A nanobody against an anti-anti-sigma factor from Nonomuraea pusilla

The target, an anti-anti-sigma factor or possibly one domain of it: MTAAGAGRRGAPAGTAPSCHLLHADDLVRVTCTRGSGPSVVRLAGEVDASNAAEVGRALARARQIDELIVLDAAGLAFVDVAGVRTLARFCREGWTRLDNVPPRMMRLLRVLNWPLV

The starting nanobody: QVQLVESGGGLVQAGDSLRLSCAASGRTEDLPALGWFRQALGKEREFVAVIFRNGGYTYYTDSVKGRFTISRDNAKNTVYLQMNSLKPEDTAVYYCARVLLIINSGGGILVNYDYWGQGTQVTVSS

Predicted structure:
Amino acid sequence: MTAAGAGRRGAPAGTAPSCHLLHADDLVRVTCTRGSGPSVVRLAGEVDASNAAEVGRALARARQIDELIVLDAAGLAFVDVAGVRTLARFCREGWTRLDNVPPRMMRLLRVLNWPLV
Amino acid sequence: QVQLVESGGGLVQAGDSLRLSCAASGRTEDLPALGWFRQALGKEREFVAVIFRNGGYTYYTDSVKGRFTISRDNAKNTVYLQMNSLKPEDTAVYYCARVLLIINSGGGILVNYDYWGQGTQVTVSS
Repeated sequence: MTAAGAGRRGAPAGTAPSCHLLHADDLVRVTCTRGSGPSVVRLAGEVDASNAAEVGRALARARQIDELIVLDAAGLAFVDVAGVRTLARFCREGWTRLDNVPPRMMRLLRVLNWPLV
Repeated sequence: QVQLVESGGGLVQAGDSLRLSCAASGRTEDLPALGWFRQALGKEREFVAVIFRNGGYTYYTDSVKGRFTISRDNAKNTVYLQMNSLKPEDTAVYYCARVLLIINSGGGILVNYDYWGQGTQVTVSS
């Protein structure tokens, strides 16, 4: 296996605090955890048209730090079409693994008409 | 643009091993994740495995875990699929493709991908 060296990204282990807040409002909290693997961005709360733009900007900031992002949606209690469109744009503009997708979000993602297997 | 060329397929017996290669050329900096997919006769194409360029992540469909290993040689712009303990159920045309998004939705993995090669046939006889 030749997965050495130059392709590694992420925060060095054992340095500055590994978790910080990217965005918070009355509806949603967006946090980023860095460690030995890719940065994990967590969404907790609700994303809709009223905050989707701010959430998108927070996600873009996380992308500037790490090219490979795990976006964890386990805490996403609600999302509408505007929210899904913003999250989907973020996922297509970089290299993303999207974890713990709620059923409502999955239904809305299908309107993006992407080839999935 | 990017071109992907698969090779290494063949006819083998159950229990045998094969190694598939996916050689990439062109704008290889646009290949952050590469994956293997397969399509058996009369069935839909299914995800097999993926590896990210940074070496931090590999993911496998359940039916191949423990038997298949994906690896990547960035200096050669080549991704390999080592297939051990092959079964007749592994018979398919195997395709390499760029992976754009992995969705882990609790019940399985969905993978968004684009452009792929012509494929390489793997046939496993009983």

The site centred on the target's Thr96 to Asp99 strand, nearby helices and the tail from Trp114 to Val117. The nanobody's CDR3 paired with the strand and tail through backbone hydrogen bonds, while CDR1 met the target's Trp95 and CDR2 its Pro38, Leu68 and Arg97. All structures and outcomes here were computed, and none was tested experimentally.

Numbering is sequential along each chain. Substituted residues are always the binder's, and the residues they contact are the target's.

1. The first candidate combined Ile102Ala and Asn104Ser. Both original residues bonded to the target's backbone, with Ile102 resting on Arg97 and Asn104 on Asp99. For binding, the pair was predicted to be detrimental. No reliable pose emerged; perhaps the smaller side chains gave the strand pairing too little support.

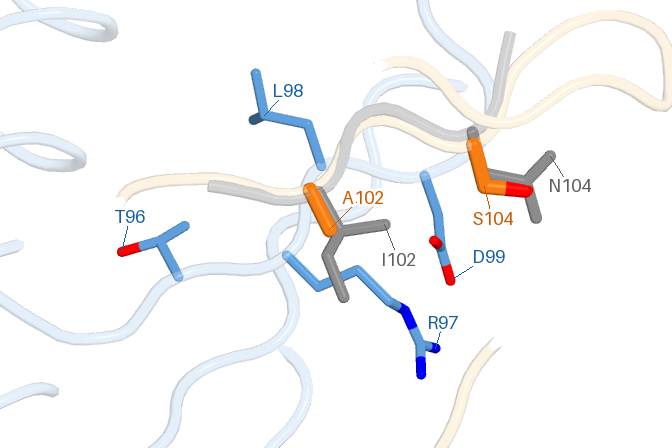
Ile102Ala and Asn104Ser beside the target's Thr96 to Asp99, with old side chains gray, new ones orange and target residues blue. Here and below, any dashes link polar atoms that lie close in one sampled model; the description keeps to bonds found in a majority of the models.

2. Arg53Ile replaced a CDR2 residue that only grazed Glu67. Taken alone, it gave a variant expected to bind less tightly than the starting design. Its placement was uncertain, though losing a positive charge near an acidic residue may have mattered.

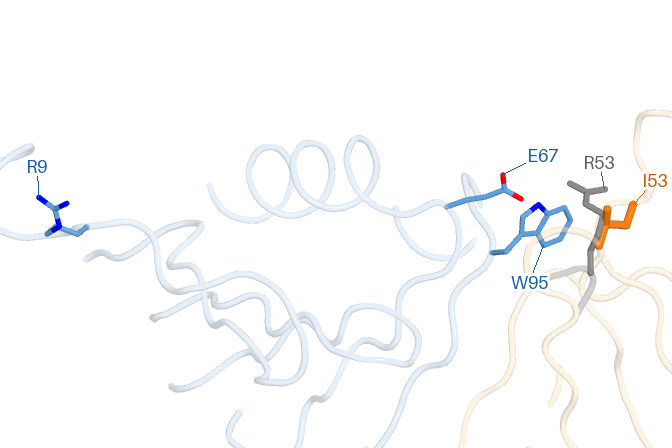
Arg53Ile with the target's Arg9, Glu67 and Trp95.

3. Next came Tyr57Lys and Ile109Leu. Tyr57 lay against Pro38 and Leu68, and Ile109 brushed Val117. The starting design remained the better predicted binder. Without a dependable pose, the loss could not be traced to either substitution.

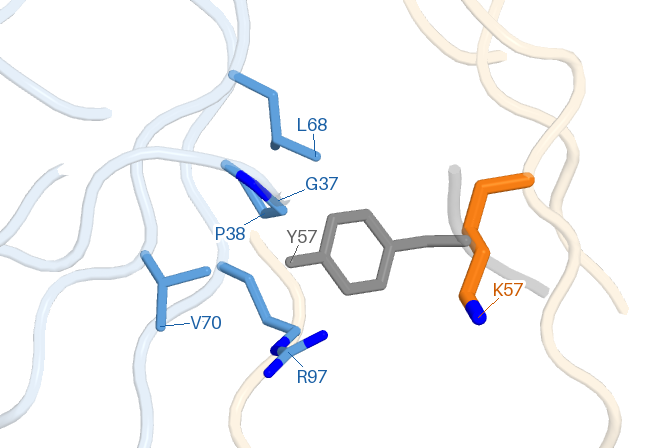
Tyr57Lys with the target's Pro38, Leu68, Val70 and Arg97.

4. Ile102Leu changed the residue that rested on Arg97 and bonded to the backbone of Thr96 and Leu98. What we saw in the prediction was steady binding. Leucine kept all those contacts, suggesting that a similarly sized aliphatic side chain would serve. The starting design stayed in place.

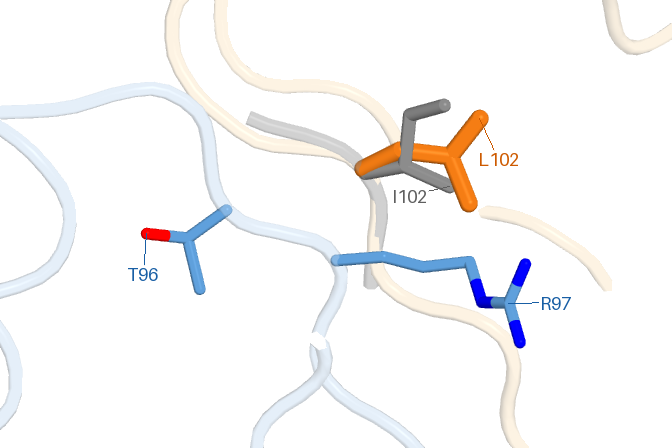
Ile102Leu beside the target's Thr96 and Arg97.

5. In CDR1, Pro32Leu came with Ala33Lys. Pro32 sat against Trp95, which Ala33 hardly reached. The pair was predicted to be beneficial and became the best design so far. Leu32 made only light contacts, but Lys33 hydrogen-bonded to the backbone of Cys91 and Gly94. Carbonyls exposed at a helix end suit a lysine, which may explain the gain. The binder's Leu100 also met Arg92, while CDR3 lost its contacts with Thr96.

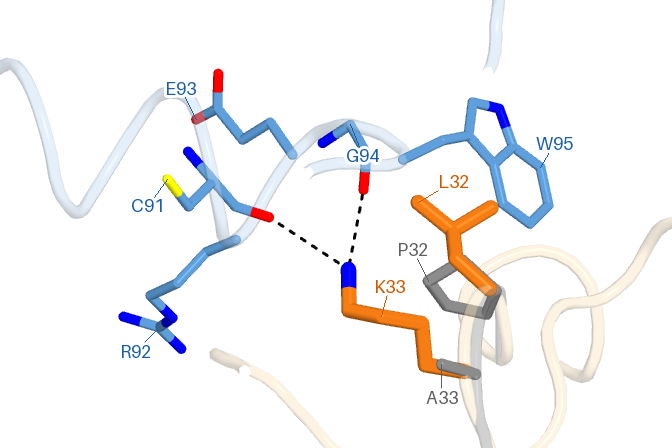
Pro32Leu and Ala33Lys near the target's Cys91 to Trp95, with the old binder laid onto the new pose.

6. Ile109His and Val111Tyr altered two neighbours of Val117: Ile109 skimmed it, and Val111 bonded to its backbone. This variant was expected to bind less tightly than the best design so far. The backbone bond survived and His109 touched the target only lightly, so the contacts left the decline unexplained.

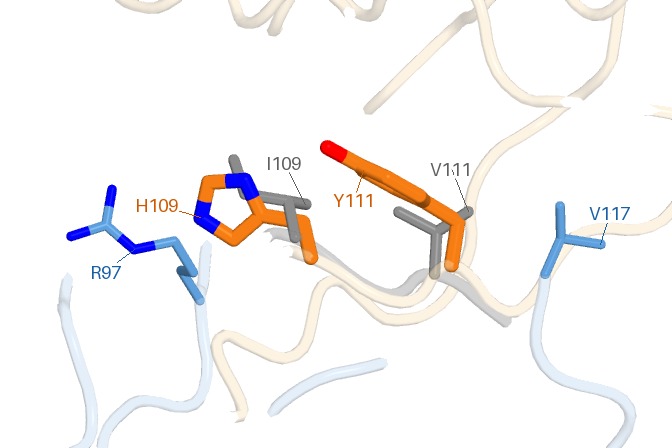
Ile109His and Val111Tyr with the target's Arg97 and Val117.

7. This candidate carried Leu32Val, Phe52Ser and Asn112Thr. Leu32 grazed Arg92 through Trp95, Phe52 leaned on Trp95, and Asn112 lay on Trp114 while bonding to the Pro115 backbone. The best design so far was outperformed in the prediction, and all three were kept. Val32 settled on Glu93 and Gly94, Ser52 still met Trp95, and Thr112 fitted against Trp114, Pro115 and Leu116. The binder's Tyr113 gained a backbone bond to Pro115, and its Tyr59 reached Trp95. A closer fit at loop and tail seemed plausible, though no substitution could be credited alone.

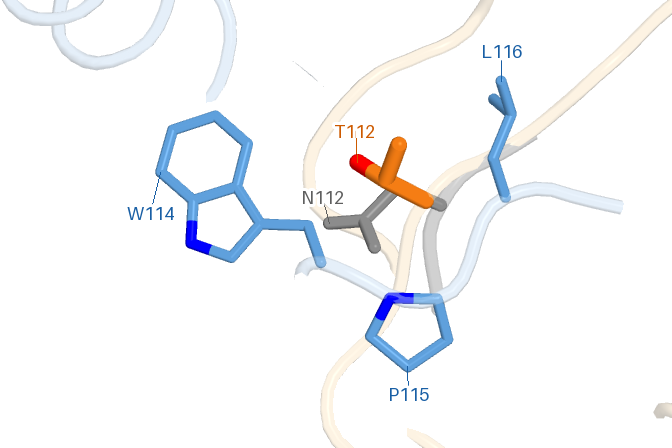
Asn112Thr against the target's Trp114, Pro115 and Leu116.

8. Ile102Val and Thr112Gly shortened two side chains, the first lying on Trp95 and the second on Trp114, Pro115 and Leu116. The model showed looser binding. Val102 kept its backbone bond to Leu98 but lost Trp95, and Gly112 scarcely touched the tail. Reduced packing at either place could have been responsible.

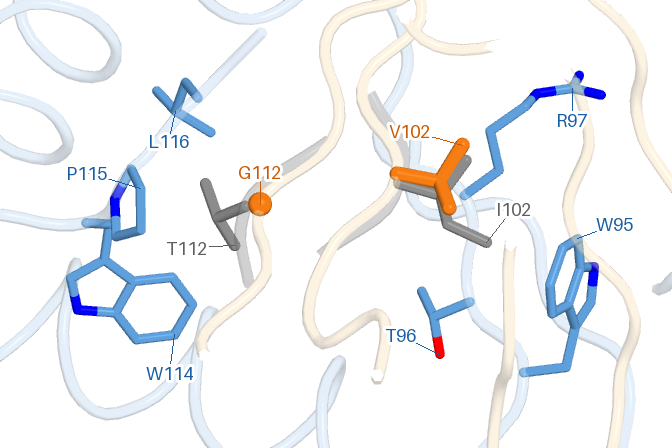
Ile102Val and Thr112Gly with the target's Trp95 to Arg97 and Trp114 to Leu116.

9. Leu100Tyr put an aromatic ring where leucine rested on Arg92. For predicted binding, it was strongly detrimental. Tyrosine kept Arg92 and also reached Trp114, so lost contact was not the explanation. A rigid ring may have fitted this space poorly.

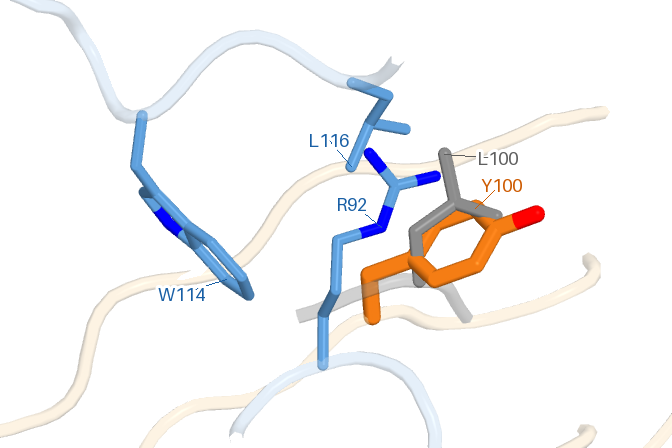
Leu100Tyr near the target's Arg92, Trp114 and Leu116, with the old binder laid onto the new pose.

10. Ile102Tyr enlarged the residue that lay on Trp95 and bonded to the Leu98 backbone. Taken alone, it gave a variant expected to bind far less tightly than the best design so far. No trustworthy pose was found. Since leucine had been tolerated earlier, the ring was probably too bulky beside the paired strands.

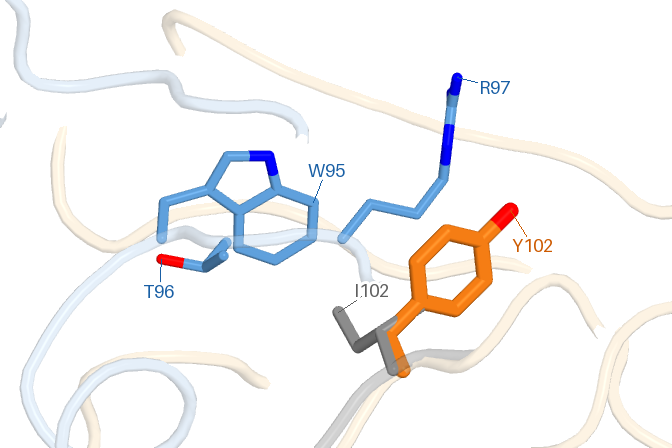
Ile102Tyr beside the target's Trp95, Thr96 and Arg97.

11. Gly56Arg added a side chain at a CDR2 position with no consistent target contact. The best design so far was outperformed as a predicted binder, and Arg56 was carried forward. It only brushed Glu67, but the binder's Tyr57 now hydrogen-bonded to that residue. Positive charge near the acidic loop, or a shift in CDR2, may have helped.

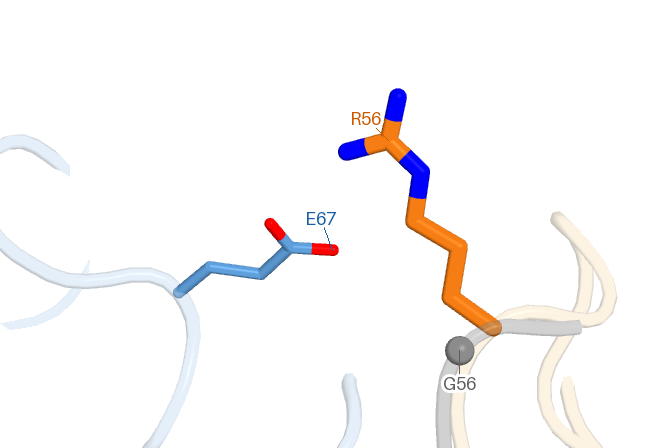
Gly56Arg near the target's Glu67.

12. Val32Ala was paired with Asn54Leu. Val32 sat on Gly94, and Asn54 lightly touched Glu67. We saw much looser binding in the model. Ala32 met Glu93 instead, and Leu54 stayed marginal. The binder's Tyr57 lost its bond to Glu67 and its Thr112 left Trp114, suggesting a disturbance across the interface.

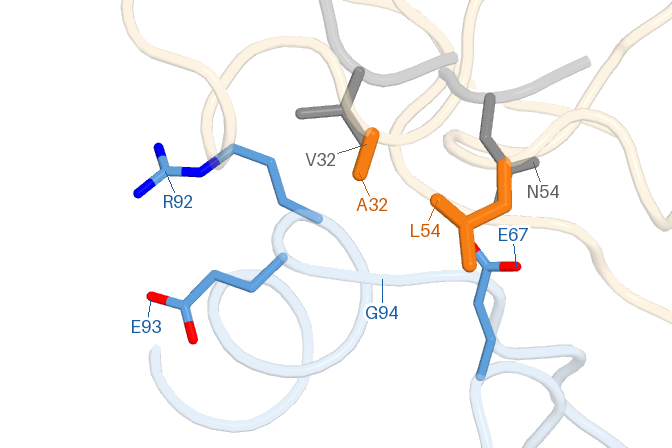
Val32Ala and Asn54Leu with the target's Glu67 and Arg92 to Gly94.

13. Val32Glu and Lys33Arg came next. Val32 rested on Gly94, while Lys33 lay on Trp95 and bonded to the backbone of Cys91, Arg92 and Gly94. The pair was computed to be detrimental to binding. Glu32 made only glancing contact, and Arg33 lost the bond to Cys91. Arginine may have matched the carbonyls less well, or glutamate may have been unwelcome near the target's Glu93.

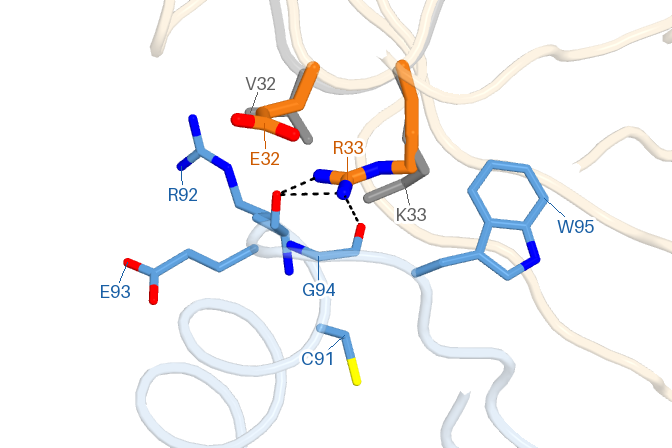
Val32Glu and Lys33Arg beside the target's Cys91 to Trp95.

14. Ser52Arg lengthened a small residue lying against Trp95. On its own, it was expected to bind much less tightly than the best design so far. Arg52 kept Trp95 and formed a salt bridge with Glu67, but the binder's Tyr57 lost its bond to Glu67 and its Thr112 lost Trp114. Accommodating the long side chain apparently cost more than the bridge returned.

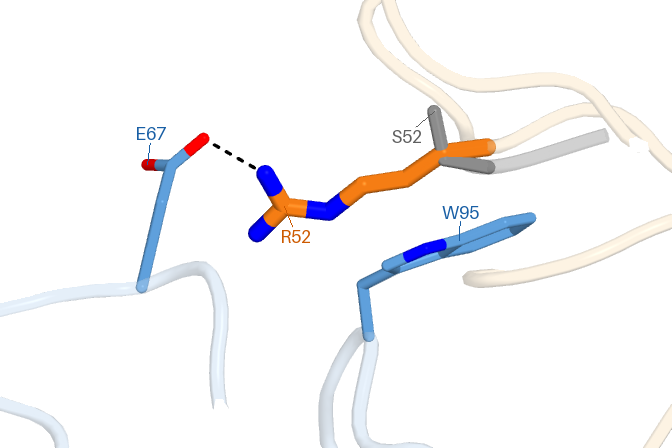
Ser52Arg with the target's Glu67 and Trp95.

15. Tyr57Gly was combined with Leu101Val. Tyr57 bonded to Glu67 and lay on Leu68 and Trp95; Leu101 nestled among Ala88, Cys91, Leu98 and Leu109. The prediction had this candidate outperforming the best design so far, and both substitutions stayed. Gly57 hardly touched the target, and Val101 kept all those partners except Leu109. The binder's Asn54 now met Asp66, and its Ile102 regained Arg97. Less bulk perhaps let the loops settle differently.

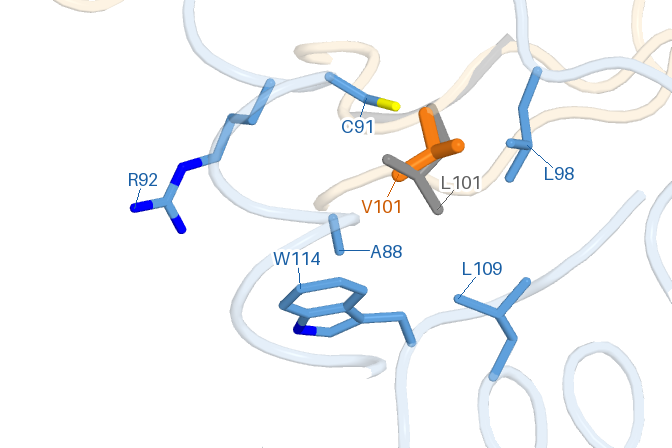
Leu101Val among the target's Ala88, Cys91, Leu98 and Leu109.

16. Tyr59Glu came with Ile103Leu. Tyr59 lay on Trp95 and Arg97, hydrogen-bonding to the latter, and Ile103 pressed on Leu98 and Met106. The model showed far looser binding. Glu59 formed a salt bridge with Arg97, but Leu103 only skimmed its hydrophobic neighbours, and the binder's Tyr113 lost its backbone bond to Pro115. The new charge pair seemingly could not replace the lost packing.

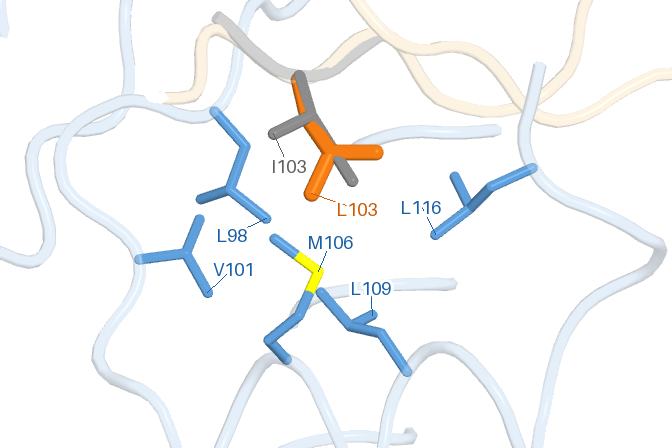
Ile103Leu near the target's Leu98, Val101, Met106, Leu109 and Leu116.

17. Ile109Met and Val111Thr changed the residues that respectively brushed Val117 and bonded to its backbone. For binding, the pair was predicted to be highly detrimental. Met109 stayed peripheral, and Thr111 actually added a hydrogen bond to the Val117 backbone. The contacts offered no explanation.

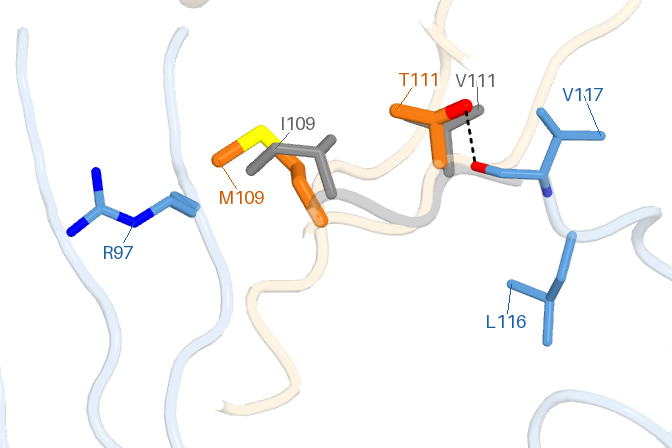
Ile109Met and Val111Thr with the target's Arg97, Leu116 and Val117.

18. This candidate joined Ile51Val, Leu100His and Ile109Val. Ile51 grazed Trp95, Ile109 grazed Val117, and Leu100 lay against Arg92 and Trp114. It was expected to bind far less tightly than the best design so far. The contacts were essentially unchanged. His100 echoed the earlier tyrosine in placing a ring there, but either valine might also have contributed.

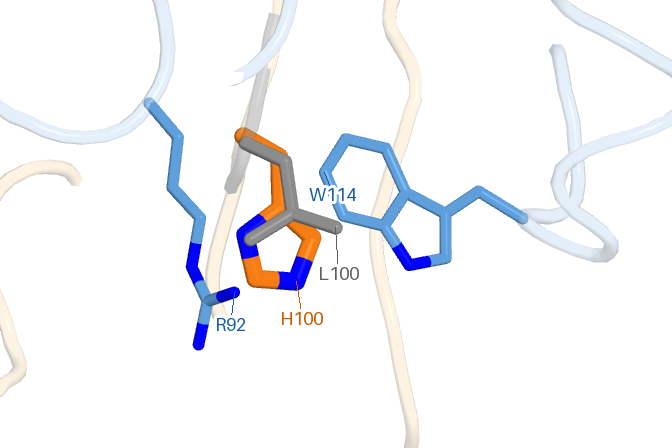
Leu100His beside the target's Arg92 and Trp114.

The best design overall was candidate 15, which had a confidently modelled interface and was predicted to bind far better than the start. It carried Pro32Val, Ala33Lys, Phe52Ser, Gly56Arg, Tyr57Gly, Leu101Val and Asn112Thr.

Its sequence: QVQLVESGGGLVQAGDSLRLSCAASGRTEDLVKLGWFRQALGKEREFVAVISRNGRGTYYTDSVKGRFTISRDNAKNTVYLQMNSLKPEDTAVYYCARVLVIINSGGGILVTYDYWGQGTQVTVSS

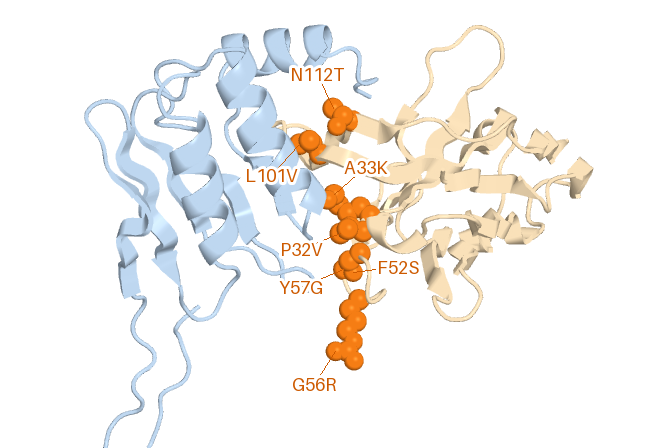
The whole final complex, with the target pale blue, the binder pale orange and side chains that differ from the start as orange spheres.

For this target, the predictions favored a CDR3 anchored by backbone bonds, from binder positions 102 and 104 to the target's Leu98, and from 111 and 113 to its Val117 and Pro115. Around these they favored medium aliphatic side chains: leucine at 100, valine at 101, isoleucine or leucine at 102, and isoleucine at 103. Threonine at 112 lay on the target's tail, whose Val117 also met the binder's framework Phe37 and Phe47.

Outside CDR3, the favored design had Val32 on the target's Glu93 and Gly94, Lys33 bonding to the helix-end backbone, a small Ser52 against Trp95, and Tyr59 across Trp95 and Arg97. Arginine at 56 helped, and the tyrosine at 57 could be spared.

The predictions argued against rings at binder positions 100 and 102, arginine at 52 and isoleucine at 53. Every candidate that changed Ile109 or Val111 also fared worse, although neither was changed alone. Added salt bridges were no guarantee of better predicted binding when packing or hydrogen bonds were lost elsewhere.